Biochemist: A binder at this site has to satisfy the backbone hydrogen bonds of an exposed strand while covering greasy side chains bordered by charges. The target is a bacterial PH domain-containing protein.

Its sequence: MFAAGVFPRSDVAADILLPDDTILASFKSMRDGVVFTSKRVIAVNVQGLTGKKKDFTSMPYRAIQVFSVETAGTFDLDAELELFFSGVGKVRFEFTGRVDIRKIARSIAEHVLERR

The starting minibinder, 69 residues long: MRKPVFRLAMELNKNPKDPEARELRKSLLRFFSRLAKSYSKDPNYEVDVTVEEDGNFVDYTLDIYEPEQ

Computed backbone of the complex, before any changes:
């Protein structure tokens, strides 16, 4: 479960990190994970009984057109991050637990607002 | 009312024109499908998947619940 308490740093995406990919936050649920780096969101699915096969899905921040963050969680999950990708659509992650989503939002904003 | 412990919701273009957008769409759907399958096999969780078309977009929602006590 992605919302399992405090989200420890995880090595689930270690195999595909680029040298300049700095991990900002990682969420691990049993065998699966979502890793937020300085440049992208990486979704990891671990497959098979042995767990040797992994799928990685990269959601680069440069493809984000718009994003939104919500931290209020009285009747919903505690944190929400919504990403809009040009031409693709939107993806919303909702978490429980004590997640400092602000660190992730600042990194996304740097890449979205500082056009290069 | 019972709340999910995790929700992944996507609203995706049926036919992205840009090749990079098409590849990202495929990857997102693969992630969604595999996550749903993984939790469906886990007896500690209940999974609810909803798919609904709305014009040029399709809404995908994955809700994961802990079993009721």
């Amino acid at each position: 479960m992605f919302a399992a308490g405090v989200f420890p740093r995880s090595d689930v995406a270690a195999d595909i990190l680029l040298p300049d990919d700095t991990i900002l936050a990682s969420f691990k649920s049993m065998r699966d994970g979502v890793v937020f780096t300085s440049k992208r969101v990486i979704a990891v699915n671990v497959q098979g009984l042995t767990g040797k096969k992994k799928d990685f899905t990269s959601m680069p921040y440069r493809a984000i057109q718009v994003f939104s963050v919500e931290t209020a969680g009285t009747f919903d999950l505690d944190a929400e991050l919504e990403l809009f990708f040009s031409g693709v659509g939107k993806v919303r992650f909702e978490f429980t637990g004590r997640v400092d989503i602000r660190k992730i939002a600042r990194s996304i904003a740097e890449h979205v607002l500082e056009r290069r | 009312m019972r709340k999910p412990v995790f929700r992944l919701a996507m609203e995706l273009n049926k036919n992205p024109k840009d090749p990079e957008a098409r590849e990202l769409r495929k990857s997102l759907l693969r992630f969604f499908s595999r996550l749903a399958k993984s939790y469906s096999k886990d007896p500690n969780y209940e999974v609810d998947v909803t798919v609904e078309e709305d014009g040029n977009f399709v809404d995908y929602t994955l809700d994961i619940y802990e079993p009721e006590q």

How do they meet?

Structural biologist: The binder's first strand pairs with target K90, R92 and E94, and its helix lies across the neighbouring sheet. All structures and binding effects here come from computer prediction, with none measured at the bench.

Biochemist: What happens with E11S and E52K?

Structural biologist: Binder E11, in the first strand, forms a salt bridge with target K90, while E52, in the second, has no lasting contact. Predicted binding is essentially unchanged, so the baseline, our best design so far, stays. S11 keeps the backbone hydrogen bond and packing with K90, suggesting that the salt bridge is dispensable.

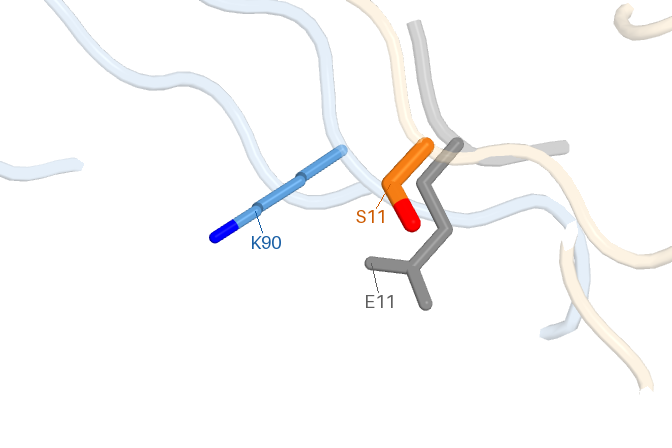
E11S beside target K90, with the old side chain gray, the new one orange and target residues blue. Throughout, dashed lines are the polar contacts of just the one model drawn; the description keeps to bonds found in a majority of the models.

Biochemist: And L35F, in the helix?

Structural biologist: L35 rests against target D32. Computed binding holds about level, and the mutation is set aside. Phenylalanine meets the same aspartate, apparently finding no new hydrophobic partner.

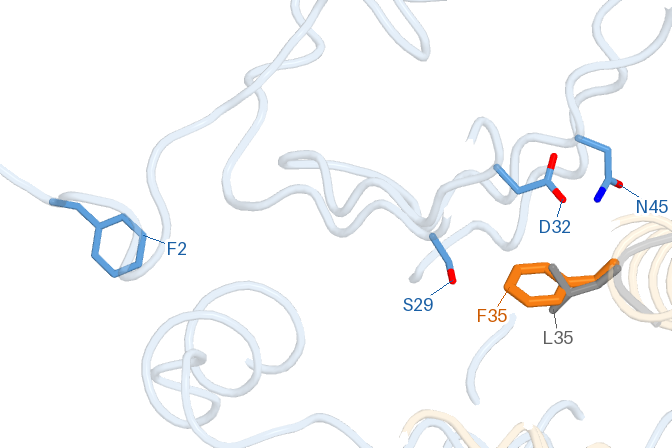
L35F with target F2, S29, D32 and N45.

Biochemist: What about removing a hydroxyl with Y39F?

Structural biologist: This helix tyrosine only grazes target S29 and D32. The modelled interaction gets stronger, making this mutant the baseline. F39 packs against target F27 and S29, perhaps settling more easily without a hydroxyl to solvate. Along the binder's strand, V5 gains a backbone hydrogen bond with target T96, F6 reaches target F27, and R7 forms a salt bridge with target E94.

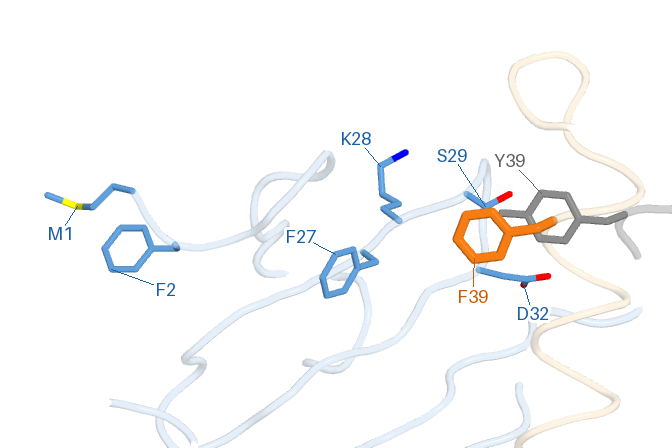
Y39F with target F27, K28, S29 and D32.

Biochemist: How does F6V with L12M fare?

Structural biologist: Both sit in the first strand, where F6 contacts target F27, F93 and F95, and L12 just brushes V88 and K90. Predicted binding is reduced, and neither is kept. No reliable arrangement emerges, so losing the aromatic cluster is only a plausible cause, inseparable from L12M.

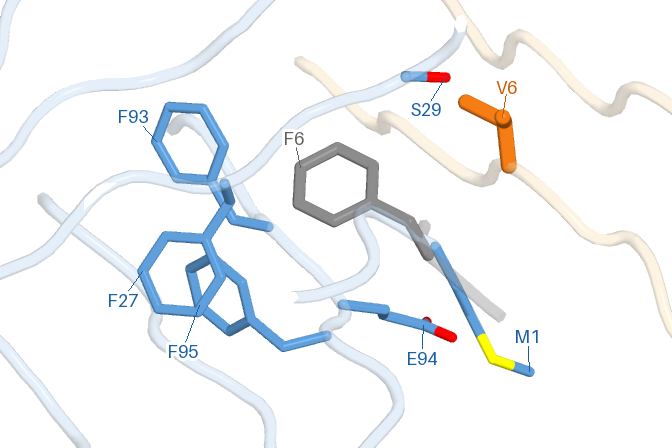
F6V with target F27, F93 and F95.

Biochemist: Suppose we introduce two tyrosines, E11Y and F31Y?

Structural biologist: E11 pairs with target K90, and helix residue F31 covers target V34, V41, A43 and F93. Computed binding goes down, so the baseline stands. The binder shifts, Y11 lacks the salt bridge, and Y31 meets target A43, N45 and T57. A hydroxyl may be unwelcome in the hydrophobic patch, though either mutation could contribute.

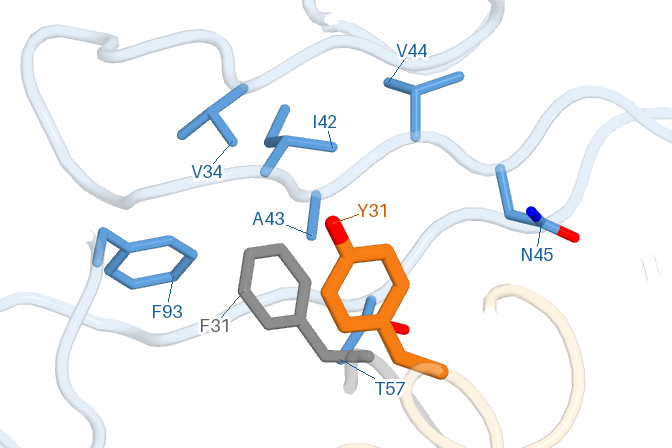
F31Y with target V34, A43, N45, T57 and F93.

Biochemist: What of K3R and N13P?

Structural biologist: Loop residue K3 makes a salt bridge with target D78, and strand residue N13 shares a backbone hydrogen bond with target V88. This is a predicted loss, and both are dropped. The binder's placement is too uncertain to read contacts. Arginine preserves the charge, whereas proline lacks an amide hydrogen and might disrupt strand pairing.

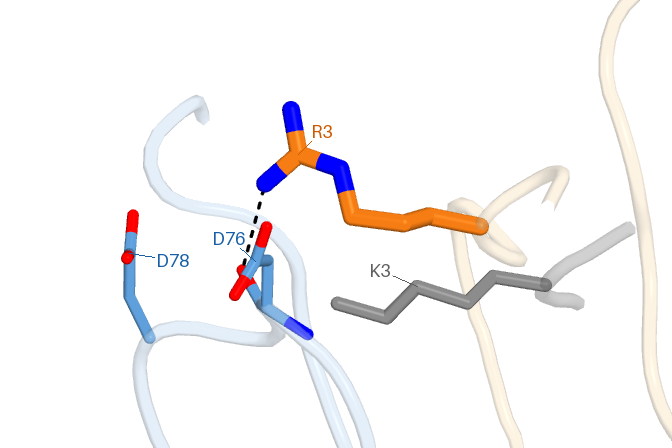
K3R with target D76 and D78.

Biochemist: And E11T together with S27K?

Structural biologist: E11 still bridges to target K90, while binder S27, on the helix, hardly reaches target T57. Predicted binding is improved, and both enter the baseline. T11 retains the backbone pairing, K27 lies against T57, and binder N13 and Y45 gain hydrogen bonds to the target backbone, although binder L35, S38 and D42 lose contacts. Threonine's preference for strands or lysine's reach could be responsible.

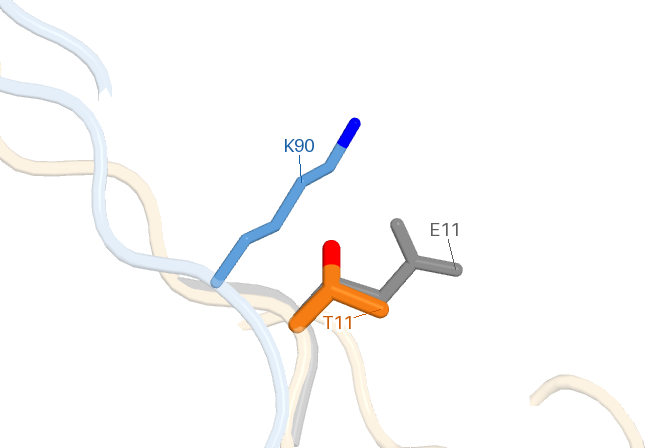
E11T beside target K90.

Biochemist: What does A9T do in that strand?

Structural biologist: A9 packs against target R92 and pairs with its backbone. The modelled interaction stays much the same, and alanine remains. T9 keeps the pairing without the packing, and binder R7 loses its salt bridge to target E94. The backbone seems to matter most here.

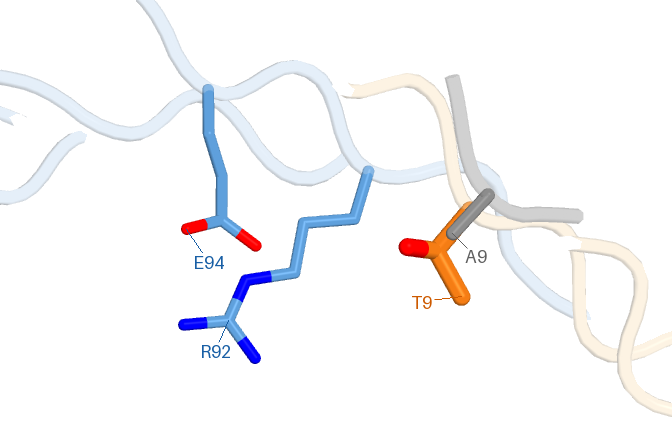
A9T with target R92 and E94.

Biochemist: How about L12A with F31Y?

Structural biologist: L12 skims target V88 and K90, while F31 occupies the patch around target V34 and A43. Computed binding goes down sharply, and the mutant is discarded. There is no dependable bound structure to explain it. Both mutants containing Y31 suffer, which casts suspicion on the hydroxyl without isolating it.

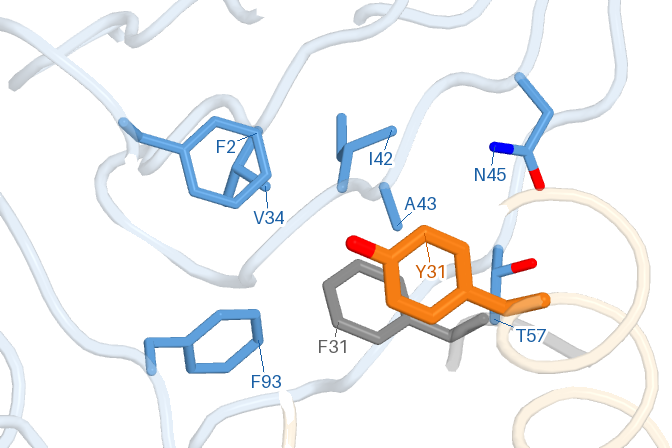
F31Y with target V34, A43, N45 and F93.

Biochemist: What if the helix's charge moves, through F31R and R34I?

Structural biologist: F31 covers that same patch, and binder R34 touches target N45 and forms a salt bridge with D55. The modelled interaction gets weaker, so neither carries forward. R31 takes over the D55 bridge, hydrogen-bonds to target T57 and still touches A43, while I34 meets N45. The new polar contacts probably cannot repay the lost hydrophobic packing.

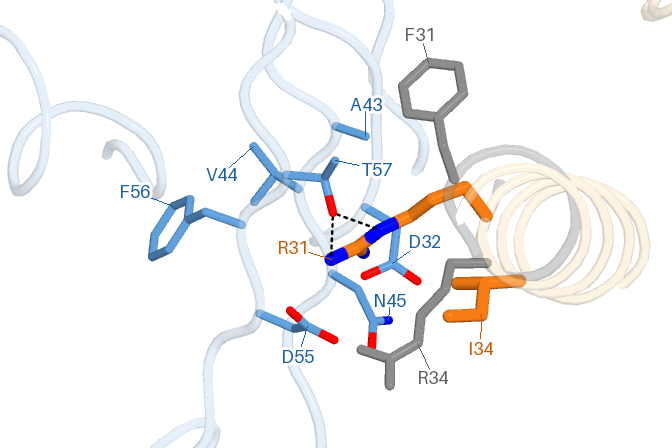
F31R and R34I with target A43, N45, D55 and T57.

Biochemist: What comes of combining M10L with L35F?

Structural biologist: Strand residue M10 sits against target V91, and L35 has no persistent partner in this baseline. The pair brings a predicted gain and is adopted. L10 keeps V91, F35 spreads over target D32, G33 and V34, and binder F31 adds target V44. Since L35F alone is neutral in the starting design, the benefit might come from L10, the ring's changed surroundings, or both.

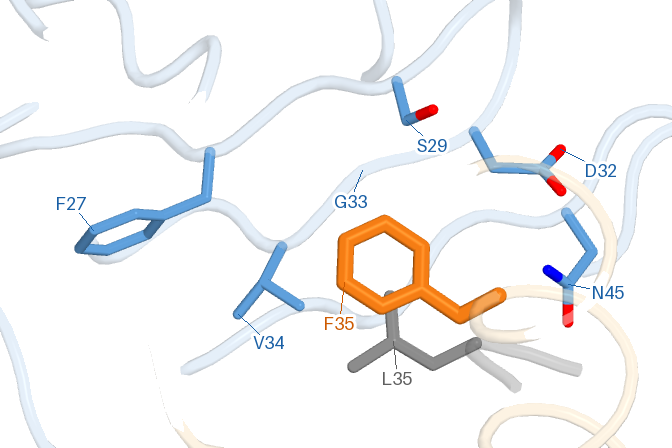
L35F with target F27, D32, G33 and V34.

Biochemist: And F39L with E66Q?

Structural biologist: F39 has packing and a backbone hydrogen bond with target S29, whereas loop residue E66 has no stable contact. Computed binding goes up, and this becomes the baseline. L39 still touches S29, and Q66 grazes target A4. Binder F35 trades target V34 for F27, while binder D42 hydrogen-bonds to S29 and meets target M30. The smaller leucine may let its neighbours settle, though removing the charge at 66 could also help.

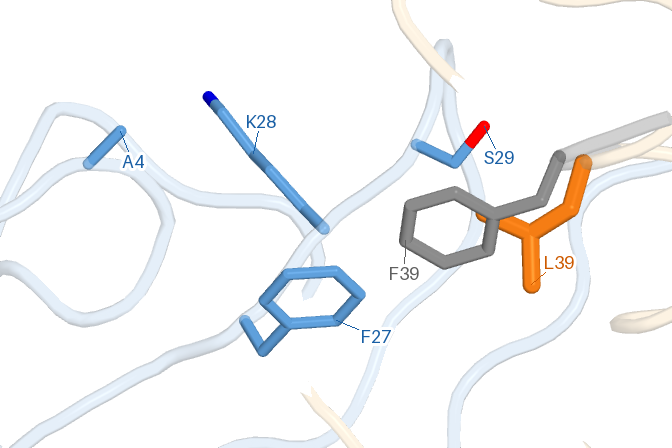
F39L with target A4, F27, K28 and S29.

Biochemist: What happens with F31L and D42G?

Structural biologist: F31 now spans target G33, V34, A43, V44 and N45, and loop residue D42 holds target S29 and M30. The predicted loss is large, so the baseline stays. L31 retains only A43, and G42 makes no steady contact. Either loss could matter.

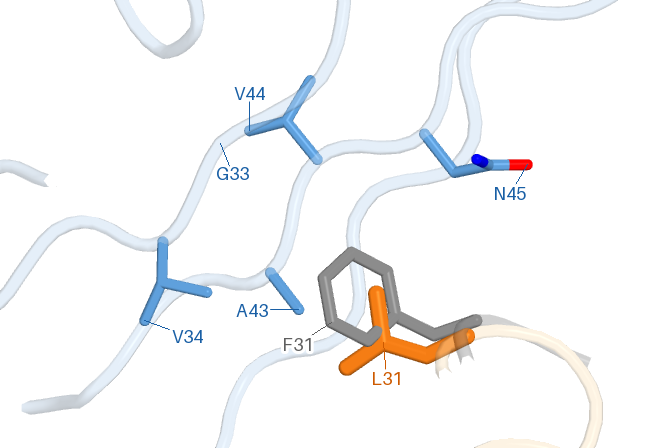
F31L with target G33, V34, A43, V44 and N45.

Biochemist: And F31L by itself?

Structural biologist: The same broad ring contacts are at stake, with binder D42 intact. Predicted binding is greatly reduced, and phenylalanine stays. Leucine again reaches only target A43, and binder F6, F35 and Y45 all lose target F27. This mutation alone suffices for a large loss, suggesting that the position needs the ring's size and flatness as well as its hydrophobicity.

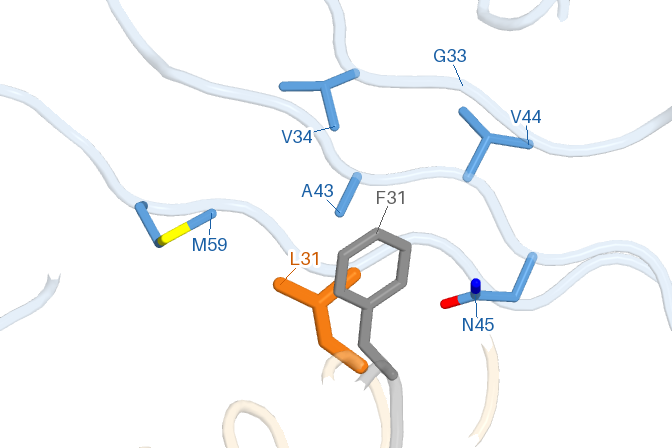
F31L with target V34, A43, N45 and M59.

Biochemist: What about S38P and Y45F?

Structural biologist: Helix residue S38 leans on target D32, and loop residue Y45 on target F27 and S29. The modelled interaction gets much weaker, and both are rejected. P38 scarcely reaches D32, F45 only brushes S29, and binder R34 and D42 lose hydrogen bonds. Proline may distort the helix, but the missing tyrosine hydroxyl cannot be excluded as a cause.

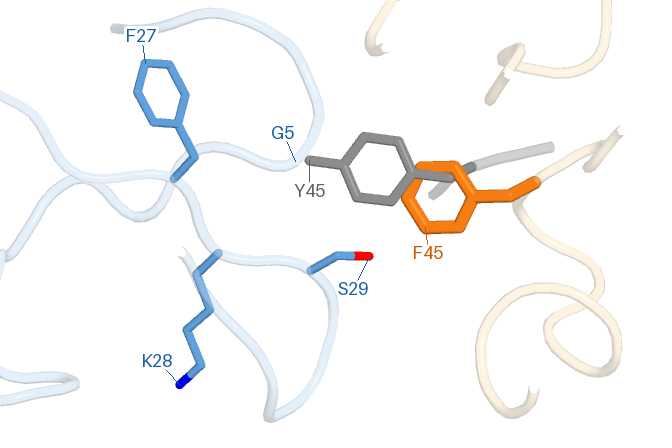
Y45F with target G5, F27, K28 and S29.

Biochemist: How does the isomer swap L8I fare?

Structural biologist: L8, in the first strand, contacts target F93. Computed binding barely moves, so leucine is retained. Isoleucine keeps that contact and appears to be an equivalent hydrophobe. Extra contacts elsewhere, including binder V5 with target F27, bring no clear benefit.

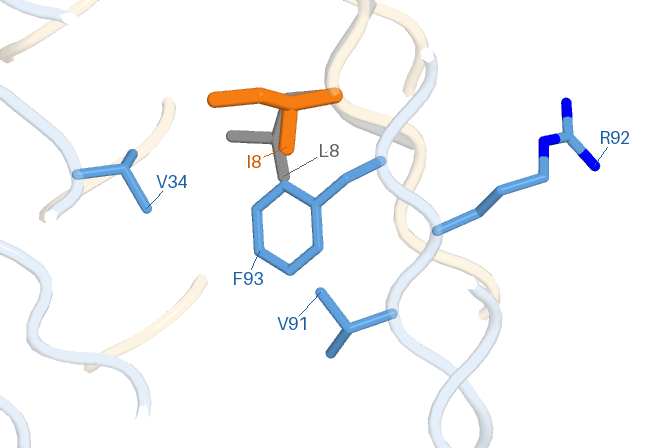
L8I with target V34, V91, R92 and F93.

Biochemist: And T61V?

Structural biologist: T61, in the binder's third strand, has no regular contact with the target. Predicted binding is effectively unchanged, and the baseline holds. Valine finds no partner either, which probably explains the indifference.

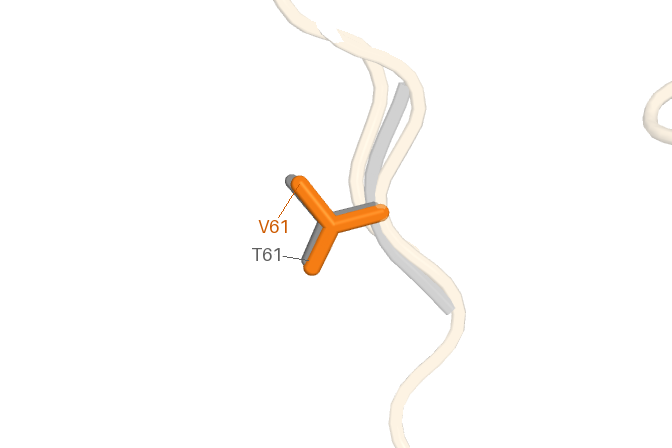
T61V, with no target residue near enough to be drawn.

Biochemist: Which design comes out best overall?

Structural biologist: The one carrying M10L, E11T, S27K, L35F, Y39L and E66Q. Its predicted binding is far better than the starting design's, and its interface is modelled with confidence.

Its sequence: MRKPVFRLALTLNKNPKDPEARELRKKLLRFFSRFAKSLSKDPNYEVDVTVEEDGNFVDYTLDIYQPEQ

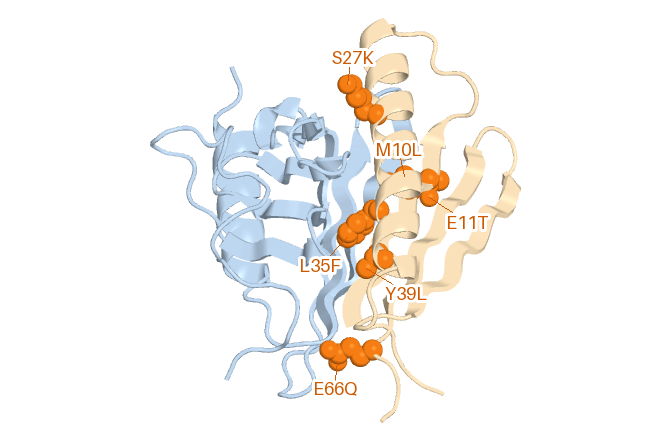
The whole final complex, with the target pale blue, the binder pale orange and side chains that differ from the start as orange spheres.

Biochemist: So what does this target want from a binder?

Structural biologist: The predictions favor a strand whose positions 5, 7, 9, 11 and 13 pair with the backbone of target T96, E94, R92, K90 and V88. Position 11 can be small and uncharged. Between these, hydrophobic side chains do the packing: F6 against the target's phenylalanines, leucine or isoleucine at 8, and leucine at 10.

On the helix, they most clearly favor phenylalanine at 31, over target V34 and A43. The best model surrounds it with binder L24, K27, L28 and F35, plus R34 facing target D55 and a nonpolar residue at 39. Binder D42 and Y45 engage the region around target S29.

The predictions argue against leucine at 31. Less certainly, because those mutations come in pairs, they also disfavor tyrosine or arginine there, a smaller side chain at 6, and proline in the pairing strand or the helix.